A nanobody against an InsH transposase domain

The target was a transposase InsH N-terminal domain-containing protein from Bacillota, possibly represented here by a single domain. Its site was a mostly helical, hydrophobic surface.

Target sequence: MYVKKDREAQRQMKIICIEELVPHDHLLRLIDQSIHFDFIYDEVKGLYSELEWGKPGIDPVSLFKIVFIQHLYGIRSMRQTIKDIEVNMAYRWFIGYDLGESILTTYV

Starting nanobody: EVQLVESGGGLVQPGGSLRLSCAASGRTSSTFLMGWYRQAPGKGRELVAGIVASTGGAGYADSVKGRFTISRDNAKNTLYLQMNSLRPEDTAVYYCAFLSFGSSRGPGPLVVYWGQGTLVTVSS

This is the structural model for those sequences.
Amino acid sequence: MYVKKDREAQRQMKIICIEELVPHDHLLRLIDQSIHFDFIYDEVKGLYSELEWGKPGIDPVSLFKIVFIQHLYGIRSMRQTIKDIEVNMAYRWFIGYDLGESILTTYV
Amino acid sequence: EVQLVESGGGLVQPGGSLRLSCAASGRTSSTFLMGWYRQAPGKGRELVAGIVASTGGAGYADSVKGRFTISRDNAKNTLYLQMNSLRPEDTAVYYCAFLSFGSSRGPGPLVVYWGQGTLVTVSS
């Protein structure tokens, strides 16, 4: 006995947050709870204070986490890593990006 | 520097079990994650299971949940993968990996240490 999936529901707008979509036992949640990536802000703090006032850069923790995902999951290139992140809710959650938020073009 | 040697691979029939071992030497306290990866012929390397060094929390790829168990014996400095209910699609070279932040001090770049791999073949 089976229940046929209703594909029409996929066309309806829903109020949902990404925090609710990522299982709490997901490996990336376990990693995020164990590693305090905030140390990266301390490492780049001097560089940001020496830059000219104006153009905001991409969050350096997010950049580190993108590279982290590439190495953790063995993805062959950074381009492919970004493509995978764009369609993966857990990856988006880990790097701090919301559903539909652009990953590469936020400042280009 | 960390050196990793995998063992325990072999030929097994579908539904069978194998236990892979990864002996680590040259230990560093900067390892924060240990994992098993696999690479099937003509495919990319994929993460199978990971265990967080500080907490022992373990996560699995969906394709192996409920069948594989990752564990560690700290006294022997050895990582394990218990593989049950094996399927032909589990056929691959299995690699263990230790993920560390760079040498000595500070956050440093992410460094991944790999073993040489052990072949698992699931076939009748």

Numbering runs sequentially along each chain, without an antibody scheme. All structures and binding effects described here are predictions, and none was measured.

The site included target L27, L30, I31, I35, F39, F64, F68, L72 and Y73, along with the more polar S34, E43 and H71. The starting nanobody, the first running best, met it with all three CDRs and with framework residues Y37 and L47.

The first variant combined L33D, G59L, P107S and V112Y, and predicted affinity was much lower. No reliable binding mode emerged. Binder L33 in CDR1 had rested against target I31, so aspartate may have put a charge in a greasy spot. In CDR3, the substitutions also replaced P107, against target F39 and E43, and V112, against H71.

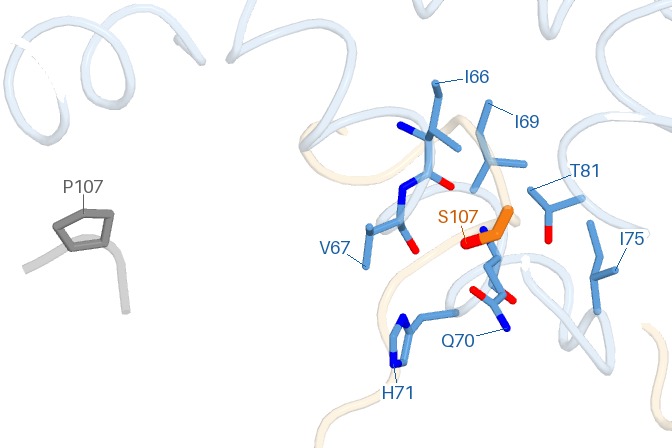
P107S overlaid on the earlier pose near target Q70, H71 and I75, with the old side chain gray, the new one orange and target residues blue. Dashes in these pictures mark polar contacts in a single prediction; a bond that most other predictions lack is treated as absent in the text.

With L33I, S54T, F101W and L110H, the predicted effect was strongly negative. The complex could not be modelled with confidence. In CDR3, F101 had touched target I35, and L110 had lain against F68 and H71. A larger ring at the former or a polar one at the latter could have disturbed that fit.

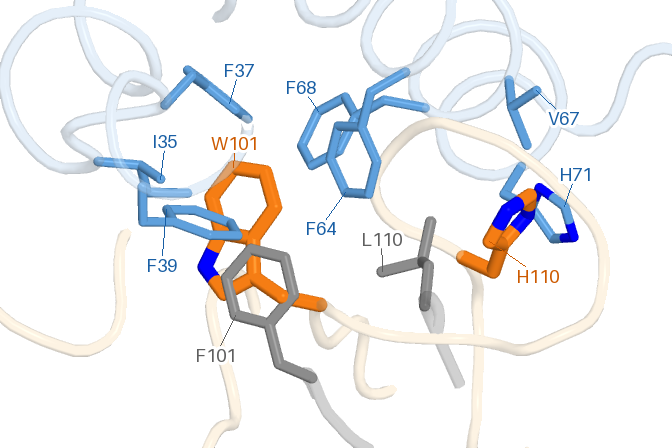
F101W and L110H overlaid on the earlier pose, with target I35, F68 and H71.

F101Y with P107Y gave lower predicted affinity, and the binder's placement was uncertain. One substitution added a hydroxyl near nonpolar target I35, while the other replaced a rigid proline beside F39 and E43. Either could have contributed.

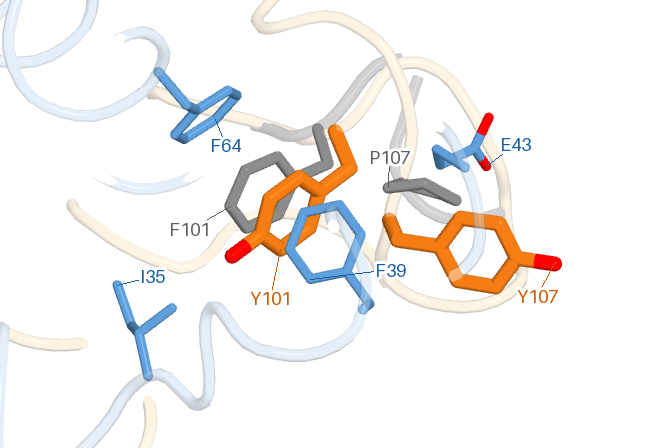
F101Y and P107Y with target I35, F39, E43 and F64.

For S54H and P107L, the predicted effect was negative. S54 in CDR2 had only grazed target S34, and P107 gave way to a bulkier, more flexible residue. Without a dependable structure, the cause stayed open.

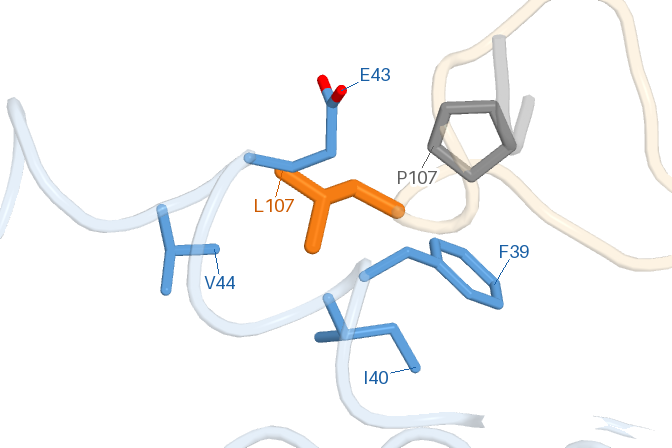
P107L overlaid on the earlier pose, near target F39, I40 and E43.

G50Y, L110W and V112Q together made predicted affinity far lower. No convincing complex formed in the model. G50 in CDR2 had sat just within reach of target L27, perhaps without room for a ring. Both CDR3 substitutions replaced aliphatic side chains that had covered target H71.

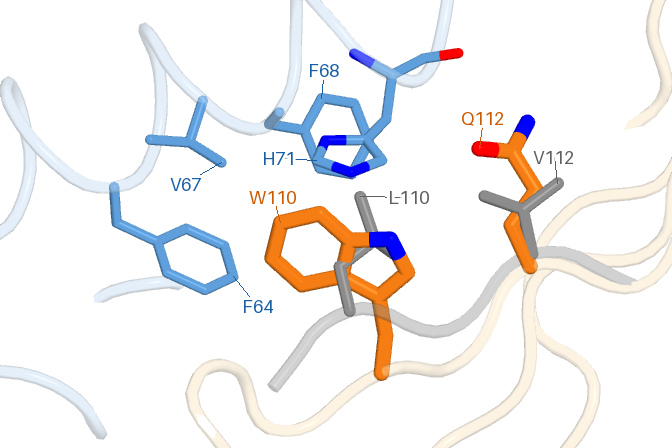
L110W and V112Q overlaid on the earlier pose, with target F64, V67, F68 and H71.

Next came F32A, T55S, G102V and R105G, and predicted affinity was higher. F32 in CDR1 had contacted target I35 and F68, whereas alanine only brushed I35. Binder F101 now reached F68, suggesting that the smaller neighbor made room for it. In CDR2, S55 hydrogen-bonded to target S34, which threonine had scarcely reached. Positions 102 and 105 made no lasting contact before or after. Binder L33 gained target L72, while P107 lost F39. All four substitutions entered the running best, their separate contributions unknown.

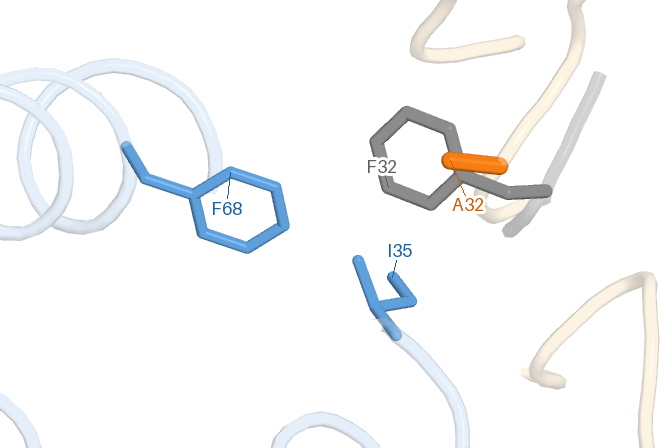
F32A with target I35 and F68.

Adding L33M, V52W, A58W and P109I had a large negative predicted effect. The model settled on no clear arrangement. V52 in CDR2 had fitted against target L30 and I31, with A58 just grazing L30, so two tryptophans may have crowded that helix. The variant also replaced L33, against target I31 and L72, and the CDR3 proline against F64.

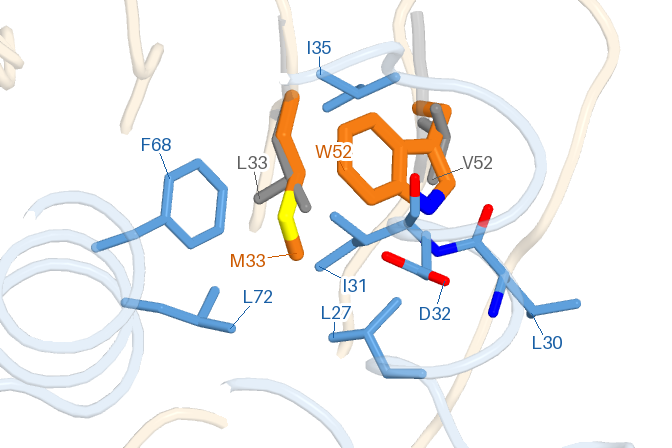
V52W and L33M overlaid on the earlier pose, near target L30, I31 and L72.

Predicted affinity was higher with L99F and V111Y, both in CDR3. L99 had touched target L72, and phenylalanine spanned both H71 and L72, plausibly because its flat ring covered more of the helix. Binder L33 shifted from L72 to F68. Position 111 had no persistent contact in either form, making F99 the likelier contributor, though it was not tested alone. Both were carried forward.

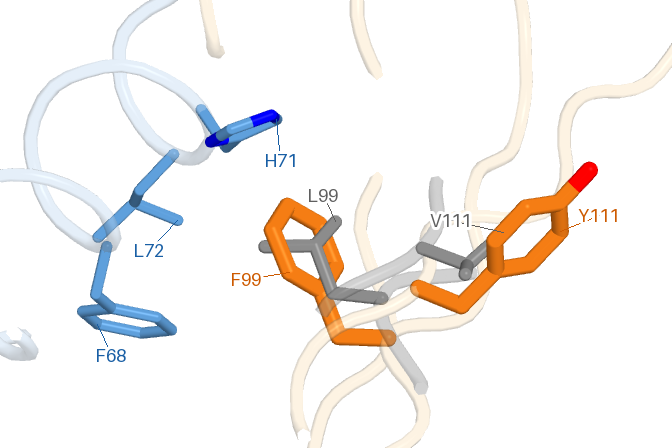
L99F and V111Y with target F68, H71 and L72.

The combination of G50P, G59S and F101N left predicted affinity much lower, with no trustworthy pose. By now binder F101 nestled among target I35, F37, F39, F64 and F68. A small polar amide would be a poor match for that aromatic cluster, although losing the two glycines near target L27 may also have mattered.

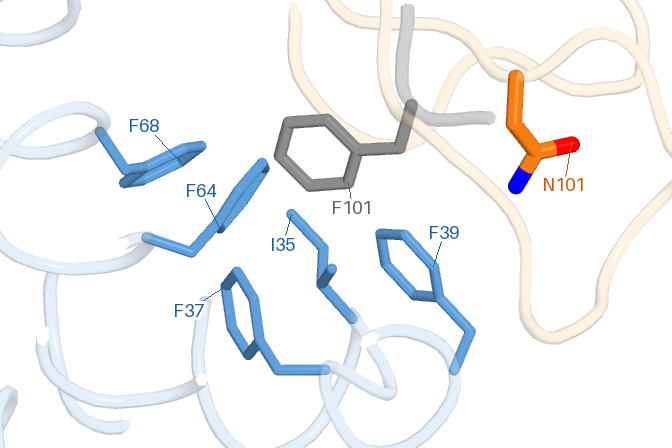
F101N with target I35, F37, F39, F64 and F68.

G50M paired with the reversion F99L had a strongly negative predicted effect. Methionine reached target L27 and L72, but leucine lost the hold on H71 and L72. Since L99 had touched L72 in earlier designs, the methionine may have displaced it or shifted the interface.

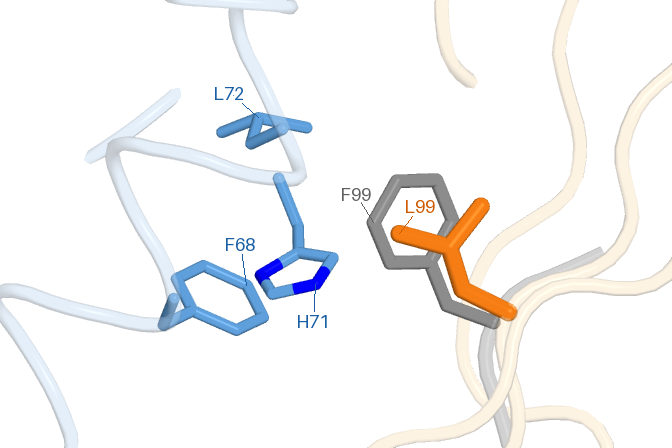
F99L with target F68, H71 and L72.

S54T, F99I and F101T produced far lower predicted affinity. The binder could not be placed reliably. Apart from the small change near target S34, both CDR3 rings became shorter, beta-branched side chains, probably less able to cover H71 and L72 or to fill the aromatic cluster.

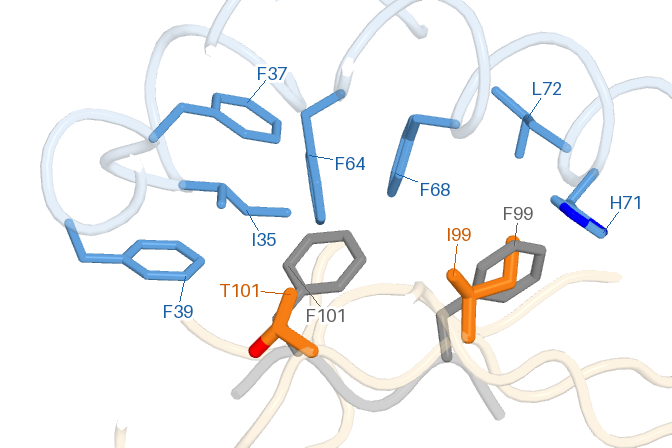
F101T and F99I with target I35, F37, F64, F68, H71 and L72.

For V52A, F101V and L110S, the predicted effect was again strongly negative, and the geometry was unresolved. Each substitution trimmed a hydrophobic contact: V52 against target L30 and I31, F101 in the cluster, and L110 against F64, F68 and H71. The combined loss of buried surface was a plausible cause.

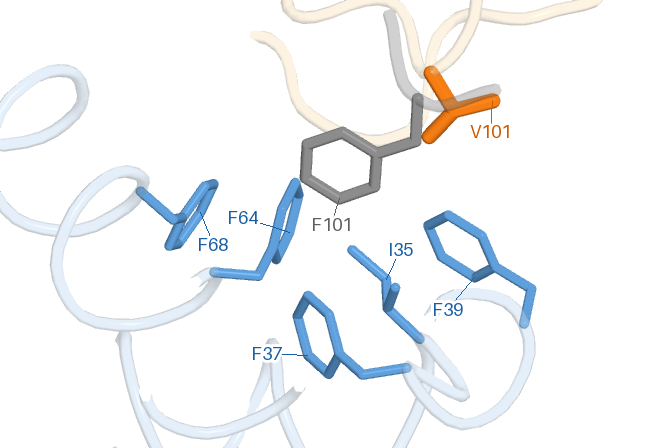
F101V overlaid on the earlier pose, among target I35, F37, F39, F64 and F68.

L33V, F99Y and V102A left predicted affinity essentially unchanged. Y99 kept target H71 and L72, added F68, and hydrogen-bonded to the H71 backbone. The shorter V33 kept I31 but lost F68, while binder A102 and S103 picked up F39. Gains and losses may have cancelled, and the running best stayed as it was.

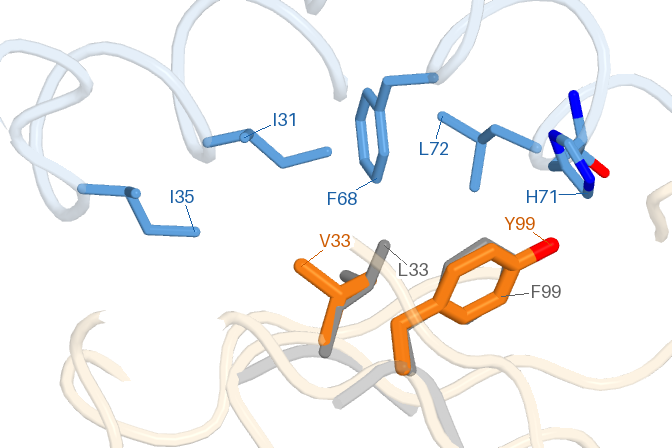
F99Y and L33V with target I31, F68, H71 and L72.

With G57R, F99M, V102P and P109R, predicted affinity was lower. R57 in CDR2 leaned on target L30 and hydrogen-bonded to Q33, M99 covered F68, H71 and L72, and position 102 stayed out of contact. However, P109 had been seated against target F39, I40 and F64, and arginine only skimmed F64. Binder L33 also lost F68. These nonpolar losses may have outweighed the additions.

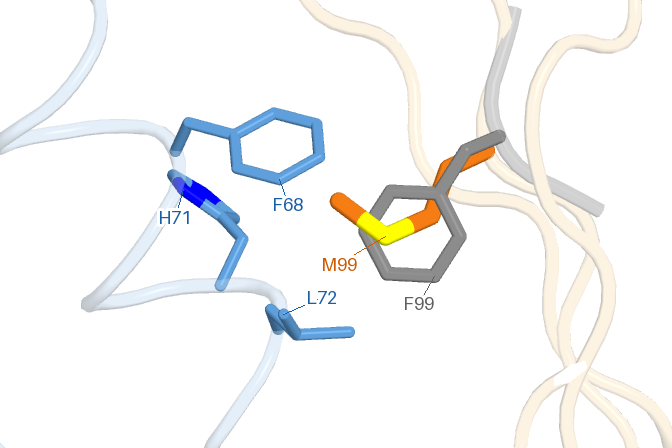
F99M with target F68, H71 and L72.

The CDR3 substitutions S104P, P107G and G108V had a positive predicted effect. None of these positions had held a steady contact in the running best. V108 now met target F64, and binder L110 extended to V67, although L33 lost F68. P104 and G107 remained out of contact, but moving a proline and a glycine may have reshaped the loop. All three were kept.

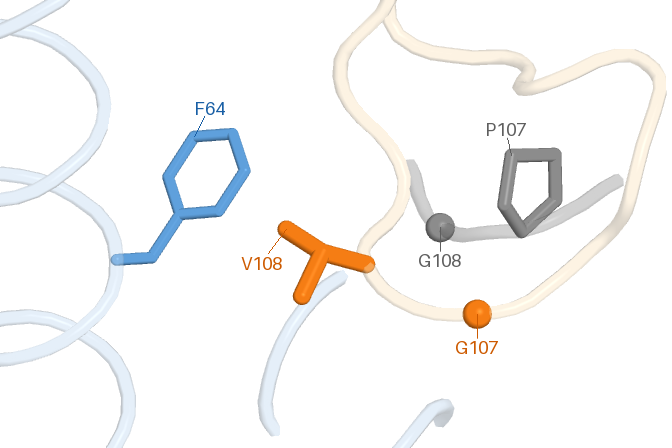
G108V and P107G with target F64.

A32L, F99W and V112W made predicted affinity much lower. L32 pressed against target I35, W99 moved from H71 and L72 to I35 and F68, and W112 touched L72 instead of H71. Meanwhile binder F101 lost I35, F37 and F64, suggesting that the added bulk pushed it out of its seat.

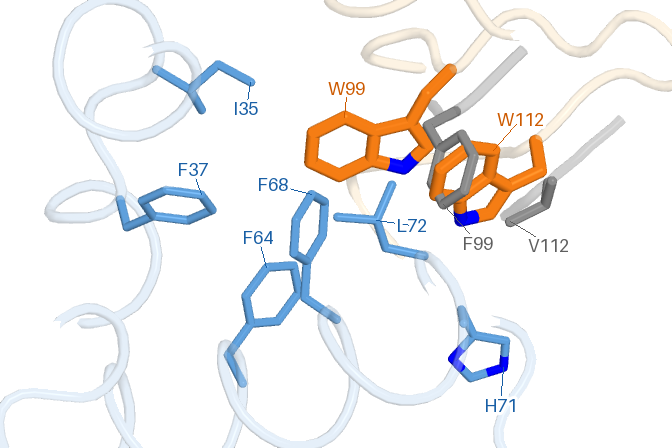
F99W and V112W with target I35, F37, F64, F68, H71 and L72.

A32N with F99V had a large negative predicted effect. Asparagine, like alanine, only brushed target I35. Valine gave up H71 and L72 and just reached F68, probably being too short to replace the ring. Binder V52 gained S34, but V108 lost F64 and P109 lost F39, as though CDR3 had loosened.

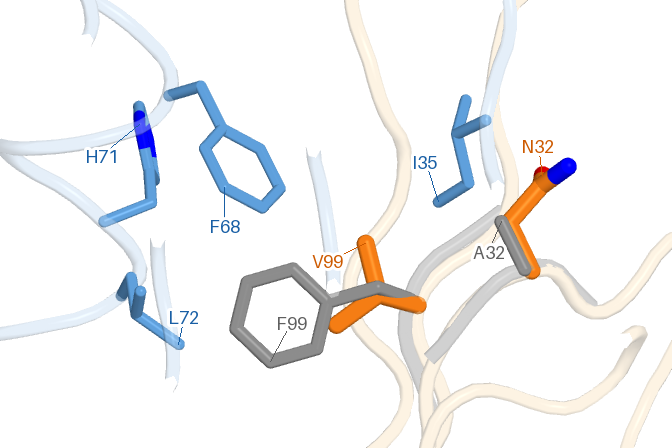
F99V and A32N with target I35, F68, H71 and L72.

The best design overall carried F32A, T55S, L99F, G102V, S104P, R105G, P107G, G108V and V111Y. Its predicted affinity was far higher than the starting nanobody's, and its interface was modelled with confidence.

Final nanobody: EVQLVESGGGLVQPGGSLRLSCAASGRTSSTALMGWYRQAPGKGRELVAGIVASSGGAGYADSVKGRFTISRDNAKNTLYLQMNSLRPEDTAVYYCAFFSFVSPGGGVPLYVYWGQGTLVTVSS

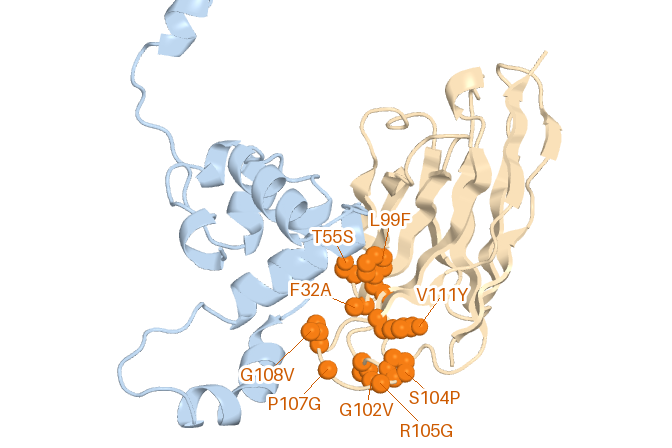
The final complex, with the target pale blue, the binder pale orange and side chains that differ from the start as orange spheres.

For this target, the predictions favored a closely fitted hydrophobic CDR3. Binder F101 sat among target I35, F37, F39, F64 and F68, with phenylalanine at 99, or perhaps tyrosine, over H71 and L72. Nonpolar V108, P109 and L110 surrounded target F64, and V112 covered H71. Binder L33 and V52 supplied aliphatic contacts to the L30 and I31 stretch, while a small residue at 32 appeared to leave room for F101. Framework Y37 and L47 held target L72, with hydrogen bonds from Y37 to its backbone and from S55 to target S34.

The predictions disfavored variants that replaced F101, shortened position 99, filled in G50, put polar or charged residues at 33, 109 or 110, or crowded the interface with tryptophan. Because substitutions always came in groups, these preferences remain inferences about individual positions.